Target, a Methanosarcina nucleotidyltransferase: MSDREAGDYIEDILNAMLDIEEFTAEYSYDRFINDRKTQYAVIRAIEIIGEASKNVPAKIREKYRHIPWRDMATMRDRLIHGYFGVDPIIVWDTIKQDIPPLIPMFRSILAEME

Starting binder, a nanobody (VHH): QVQLVESGGGLVQAGDSLTLSCAASGRTASRYPMGWFRQHPGKEREFVASIRTILGITYYADSVKGRFTISRDDVKNMVYLQMNSLKPEDTAVYYCAAAGPLGNTQTASEYAYWGQGTQVTVSS

Predicted complex (target, then binder):
Amino acid sequence: MSDREAGDYIEDILNAMLDIEEFTAEYSYDRFINDRKTQYAVIRAIEIIGEASKNVPAKIREKYRHIPWRDMATMRDRLIHGYFGVDPIIVWDTIKQDIPPLIPMFRSILAEME
Amino acid sequence: QVQLVESGGGLVQAGDSLTLSCAASGRTASRYPMGWFRQHPGKEREFVASIRTILGITYYADSVKGRFTISRDDVKNMVYLQMNSLKPEDTAVYYCAAAGPLGNTQTASEYAYWGQGTQVTVSS
């Protein structure tokens, strides 16, 4: 896989994380748990992050070992249980506590790949 | 209900390594952010390390960064603290704790469930 193609996956991850922030902008926790449409949009963004993370080449993952690549790739499976099994408090905690610190890290990775 | 049981404490010499374990009841470790705190004699509990649930992001106190590693085993429902290059200053009672999903993982008041503690003593 070329460096350009690897950069596409990194950019997909970053854009999905930024989408999550945009989708939940100025939401309270109570608004989020009562907004099924936004929950579905966030879950779809999480799926994109997971799929793109699986496609990032091992060479890149080894260079940036501080990124939790395996956990990002499996995040959807741990958040989604069954057909409608989504725990919105855990999803909310993840998008508000775990995603934001990764955004500047992914911006840095993209900048280094130019 | 969440029950946490620490193990692995003991007396070691400076420079040694030691691994603390925390057994959690049910699926607790996979559901809650987990942390290690320590309490020196006459002092309040201080943050040592924490690990987030879903993405496994870790945080460390400056005094242990580079020497201690927190990890989790979701299958065994265990949380570990690997302590390398131990110093006499690391002597303390070490506590495993579980936070609620919305809390700051670096602040003791955000942790709802606590173990009983395990003593670590590092002789010079």

The site is mostly helical, mixing the target's hydrophobic Met72, Met75, Leu79, Ile89 and Ile90 with its charged Asp71, Arg78, Asp93 and Asp98. Numbering runs sequentially along each chain, without an antibody scheme. All structures and binding outcomes here are computed, not measured. Each design makes substitutions in the reference, the best binder so far.

Q: Is p.Ile54Val/p.Leu102Arg worth making?

A: Probably not; binding is predicted to fall. In the reference, CDR2's Ile54 lies against target Met75, Leu79, Ile90 and Thr94, while CDR3's Leu102 meets target Asp93. Valine is shorter and arginine adds charge, but the design has no reliable pose and neither can be singled out.

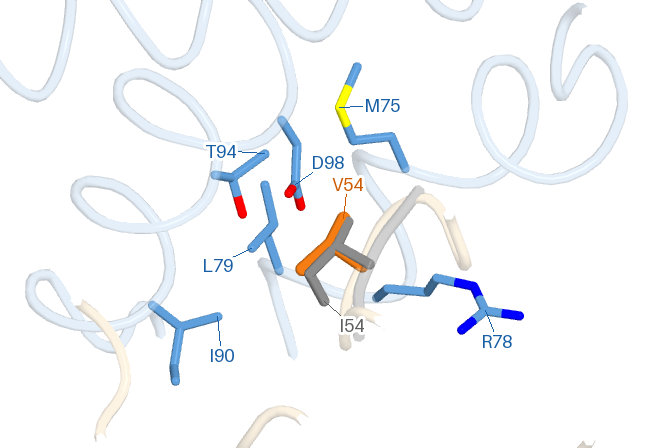
p.Ile54Val near target Met75, Leu79 and Ile90, with the old side chain gray, the new one orange and target residues blue. Each close-up shows one of several predicted models, with close polar atoms joined by dashes; the description keeps to bonds found in a majority of the models.

Q: Is p.Ile54Met/p.Leu55Lys/p.Pro101Arg expected to increase affinity?

A: No; a large decrease is expected, with no dependable pose. Binder Leu55, in CDR2, normally rests on target Asp71, Met72, Met75 and Asp98, and binder Pro101, in CDR3, on Ile89 and Asp93. Charges may suit these partly hydrophobic spots poorly, though the substitutions are not separated.

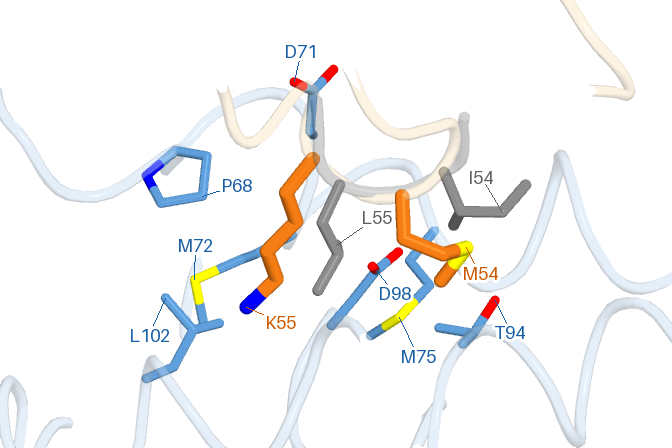
p.Ile54Met/p.Leu55Lys laid onto the reference pose, near target Met72 and Met75.

Q: Is predicted binding stronger or weaker with p.Ile54Leu?

A: Much weaker, and the pose becomes uncertain. Leucine is as large and hydrophobic as isoleucine but branches farther from the backbone. This suggests that the target surface around Met75, Leu79 and Ile90 is selective about shape.

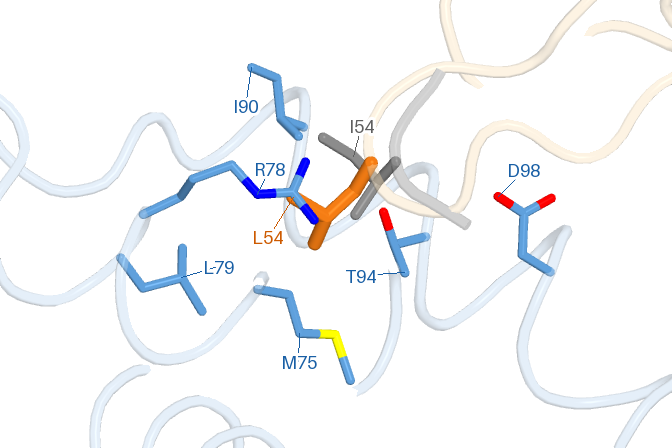
p.Ile54Leu beside target Met75, Leu79 and Ile90.

Q: What does p.Thr53Asn/p.Ile54Leu/p.Leu102Gly do to affinity?

A: It lowers predicted affinity sharply, leaving no trustworthy pose. CDR2's Thr53 only grazes target Arg78 in the reference, and glycine removes the binder side chain that meets target Asp93. Leu54 alone could account for the fall.

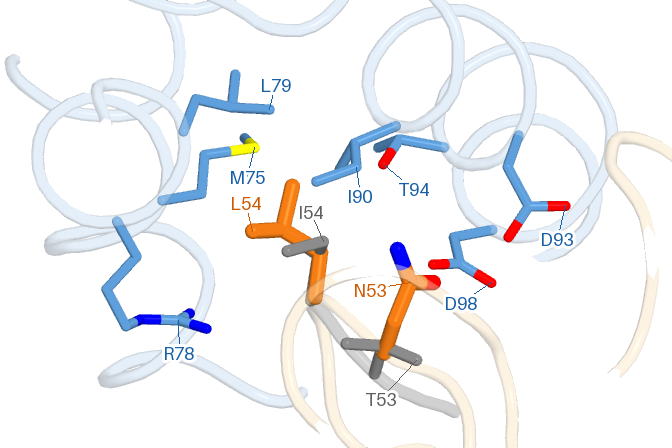
p.Thr53Asn/p.Ile54Leu near target Arg78, Ile90 and Asp93.

Q: Should p.Gly56Asn be avoided?

A: No, it boosts predicted binding and becomes the reference. CDR2's Gly56 hardly reaches target Asp71, whereas asparagine lies against it and forms a hydrogen bond. Pairing an amide with this carboxylate plausibly explains the gain.

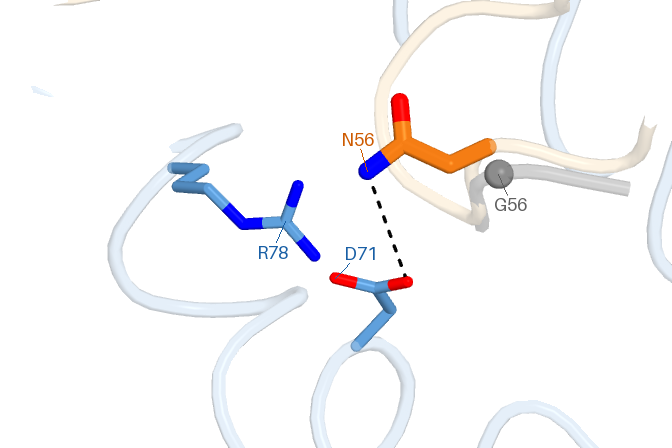
p.Gly56Asn with target Asp71 and Arg78.

Q: Would p.Ile54Leu/p.Leu55Phe be worthwhile?

A: Probably not; binding is predicted to fall steeply, and the design cannot be placed reliably. Phenylalanine puts a rigid ring where binder Leu55 fits against target Met72 and Met75, but Leu54 obscures its individual effect.

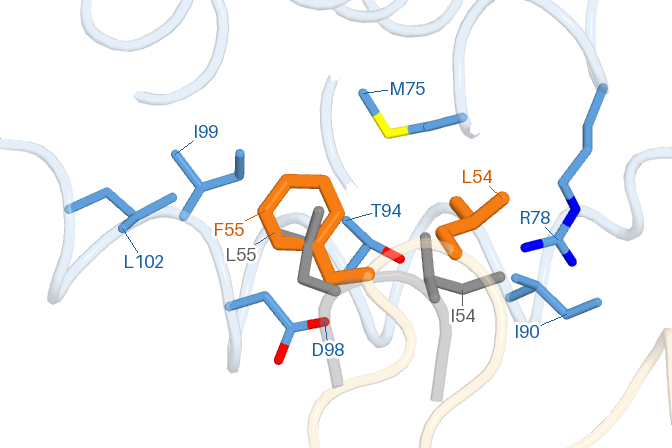
p.Ile54Leu/p.Leu55Phe near target Met75, Thr94 and Asp98.

Q: Should p.Thr28Asp be expected to raise affinity?

A: Yes, an increase is expected, and this becomes the reference. Neither residue at this CDR1 position touches the target consistently, and binder Ile54 loses its contact with target Thr94. The contacts do not explain the gain.

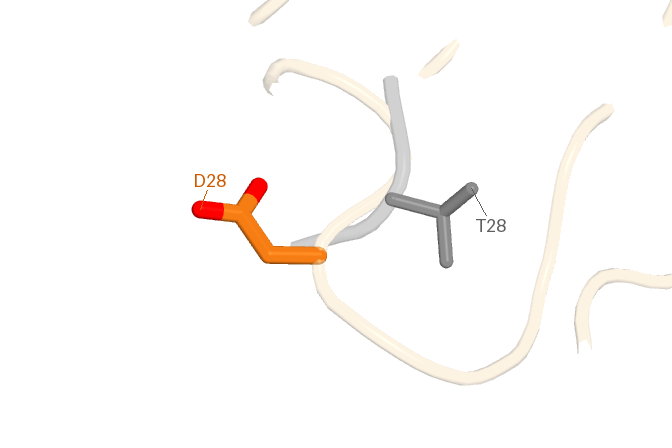
p.Thr28Asp, with no target residue close enough to draw.

Q: Stronger or weaker: which describes predicted binding for p.Leu55Tyr?

A: Weaker, by a wide margin, with no credible pose. Binder Leu55 nestles among target Asp71, Met72, Met75, Thr94 and Asp98. Tyrosine's larger, hydroxyl-tipped ring probably fits that space poorly.

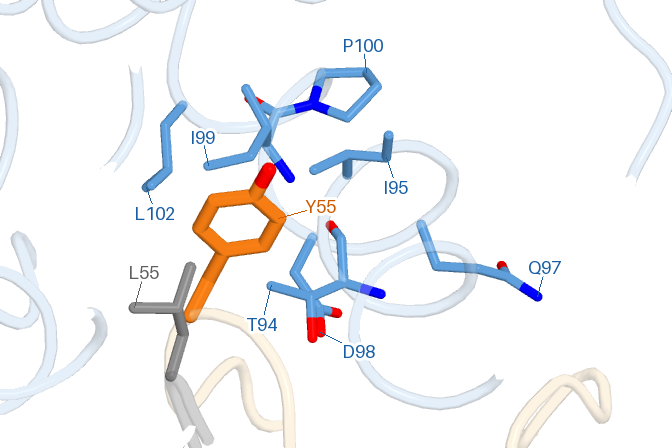
p.Leu55Tyr laid onto the reference pose, near target Thr94, Asp98 and Ile99.

Q: How does p.Pro101Ile affect affinity?

A: It leaves predicted affinity about unchanged, so the reference keeps proline. Binder Pro101 now touches target Ile89, and isoleucine reaches Ile90 and Asp93 as well. The position seems tolerant, but the extra contact brings no evident benefit.

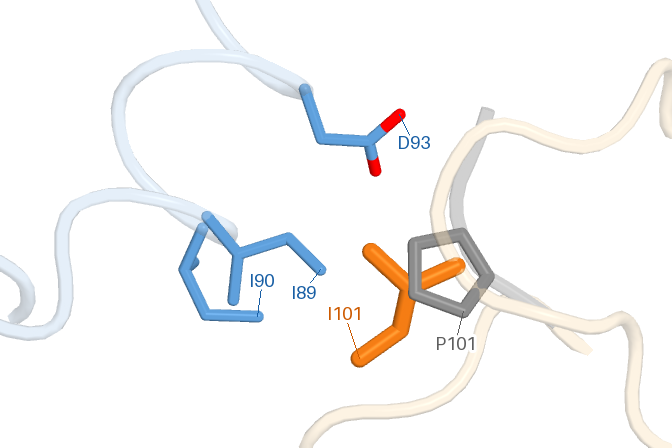
p.Pro101Ile with target Ile89, Ile90 and Asp93.

Q: Is p.Thr53Asn/p.Glu110Asp one to avoid?

A: No, predicted binding improves, and both substitutions enter the reference. Binder Thr53 brushes target Asp98, and asparagine brushes Ile90 and Asp93 too. CDR3 position 110 has no lasting contact either way, while binder Leu55 loses target Thr94. These changes neither explain the gain nor show which substitution matters.

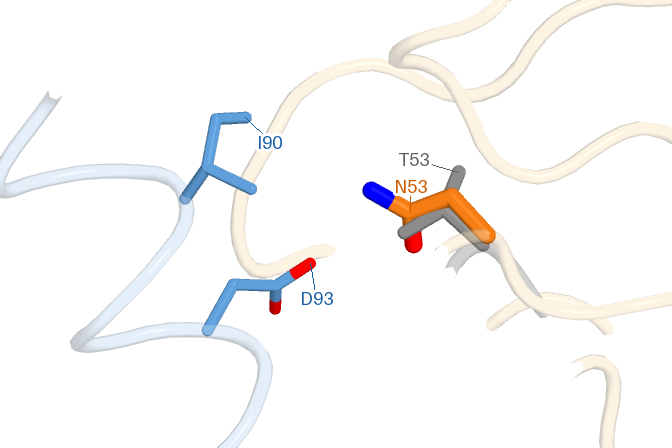
p.Thr53Asn near target Ile90 and Asp93.

Q: Is p.Ile54Leu/p.Leu102Gly/p.Gly103Arg worth trying?

A: Probably not; a large loss of binding is predicted. Binder Gly102 gives up leucine's packing on target Ile89, Trp92 and Asp93, though its backbone bonds to Asp93 and Gln97. Binder Arg103 loses glycine's backbone hydrogen bond to Gln97. Leu54 adds target contacts, and so do binder Arg31, Pro33 and Leu55, so more contact need not mean a better fit.

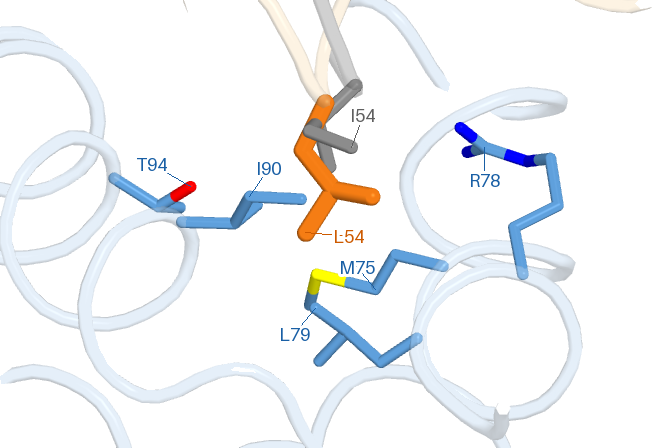
p.Ile54Leu among target Met75, Arg78, Leu79, Ile90 and Thr94.

Q: Is higher affinity expected from p.Ile54Leu/p.Gly100Pro?

A: No; a large decrease is expected. Binder Leu54 trades target Ile90 for packing on Arg78 and Thr94. CDR3 position 100 still makes no stable contact, but binder Gly103 loses its bond to target Gln97. Proline may constrain the loop, although Leu54 could suffice to explain the result.

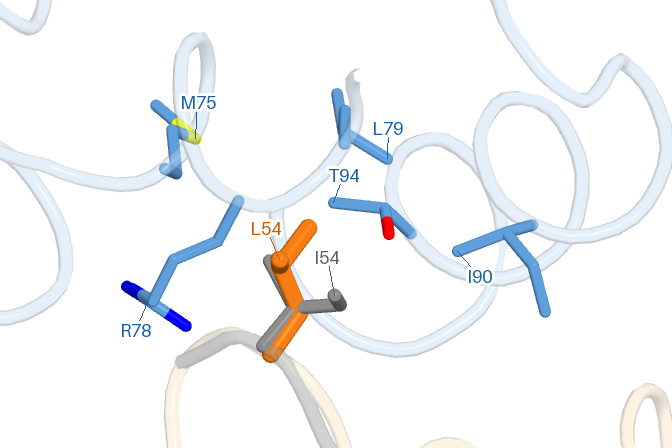
p.Ile54Leu near target Arg78, Ile90 and Thr94.

Q: Is p.Asn53Met/p.Leu55Glu predicted to bind more strongly or more weakly?

A: Far more weakly, and no pose is convincing. Methionine replaces a binder residue that only skims the target. Glutamate brings negative charge to binder Leu55's place by target Asp71 and Asp98, a likely liability that this pair cannot isolate.

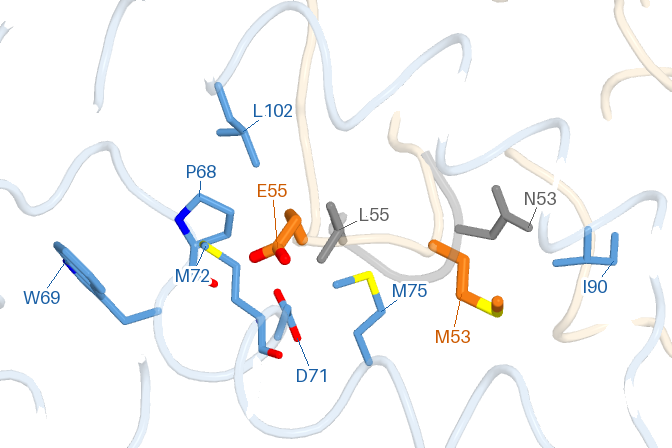
p.Asn53Met/p.Leu55Glu laid onto the reference pose, near target Asp71, Met72 and Ile90.

Q: What happens to affinity with p.Arg31Tyr/p.Ile54Leu?

A: Predicted affinity drops greatly. CDR1's Arg31 gives up a salt bridge to target Asp87, and tyrosine rests on Ile90 instead. Binder Leu54 keeps the backbone hydrogen bond to target Arg78 but loses Met75 and Ile90. Given Leu54's showing alone, tyrosine need not be at fault.

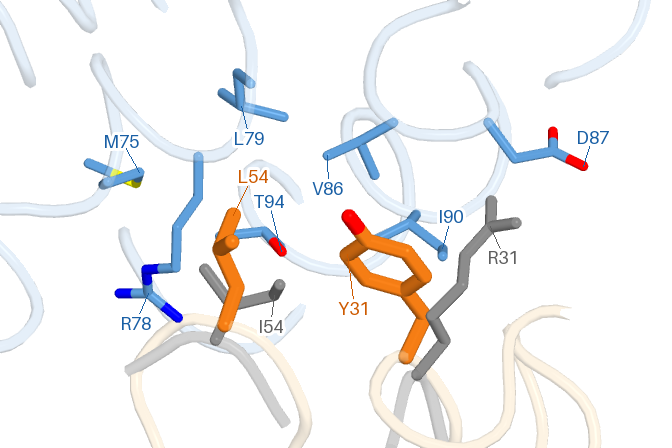
p.Arg31Tyr/p.Ile54Leu near target Met75, Asp87 and Ile90.

Q: Should p.Arg31Tyr/p.Ile57Leu/p.Thr107Val be avoided?

A: No, it strengthens predicted binding and becomes the reference. Binder Tyr31 exchanges the Asp87 salt bridge for a hydrogen bond to target Arg78's backbone and packing on His81 and Ile90. CDR2's Leu57 keeps isoleucine's contact with target Asp98 and adds the target's Pro68 and Pro101. CDR3 position 107 makes no persistent contact before or after. Both new patches may help, but the credit cannot be divided.

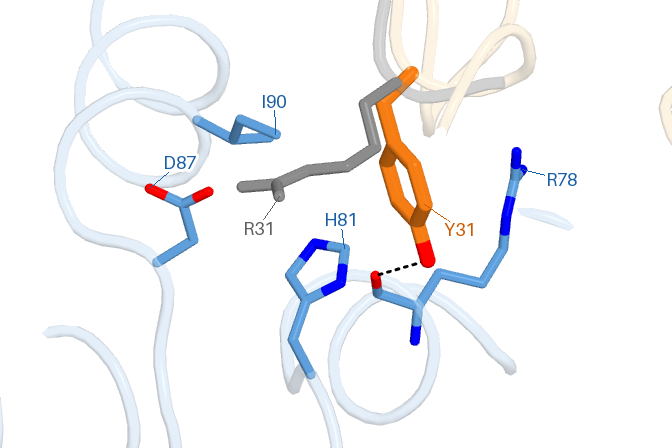
p.Arg31Tyr with target Arg78, His81, Asp87 and Ile90.

Q: Is p.Leu55Glu worth making?

A: Probably not; binding is predicted to fall heavily, without a reliable pose. Glutamate likely forfeits leucine's hydrophobic fit against target Met72 and Met75 while repelling Asp71 and Asp98. Together with the tyrosine result, this suggests that both shape and polarity matter here.

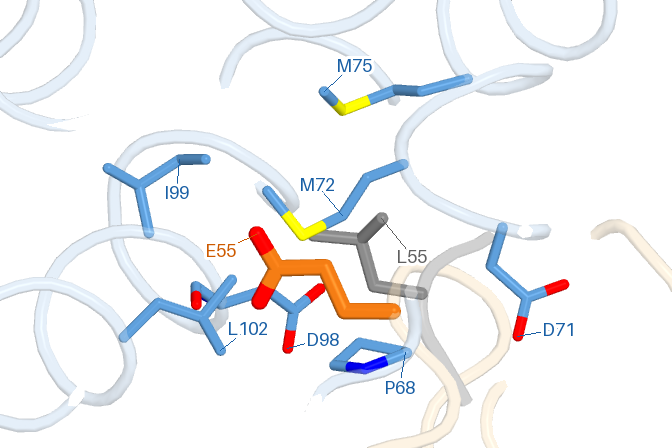
p.Leu55Glu laid onto the reference pose, near target Asp71, Met72, Met75 and Asp98.

The best design overall carries p.Thr28Asp/p.Arg31Tyr/p.Thr53Asn/p.Gly56Asn/p.Ile57Leu/p.Thr107Val/p.Glu110Asp. Its interface is modelled with confidence, and it is predicted to bind far better than the start.

Final sequence: QVQLVESGGGLVQAGDSLTLSCAASGRDASYYPMGWFRQHPGKEREFVASIRNILNLTYYADSVKGRFTISRDDVKNMVYLQMNSLKPEDTAVYYCAAAGPLGNTQVASDYAYWGQGTQVTVSS

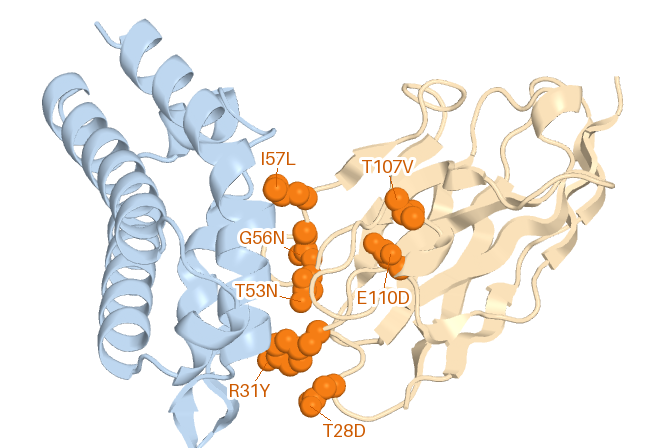
The final complex, with the target pale blue, the binder pale orange and side chains that differ from the start as orange spheres.

Q: What does this target want from a binder?

A: The predictions favor a precisely shaped hydrophobic pair in CDR2: Ile54 against target Met75, Leu79 and Ile90, with a backbone bond to Arg78, and Leu55 against Met72 and Met75. Around them, they favor an amide at binder position 56 to pair with target Asp71. Tyr31 and Leu57 extend the binder's footprint, although their support comes from a combined design.

Binder Arg52 forms salt bridges with target Asp93 and Asp98, as framework Asp74 does with target Arg78; neither is varied here. In CDR3, Pro101 and Leu102 cover target Ile89, with Leu102 also reaching Trp92 and Asp93, and Gly103 bonds to Gln97 through its backbone. Binder position 101 accepts isoleucine without predicted gain.

Above all, the predictions argue against replacing Ile54, even with leucine, and against aromatic or charged side chains in place of Leu55.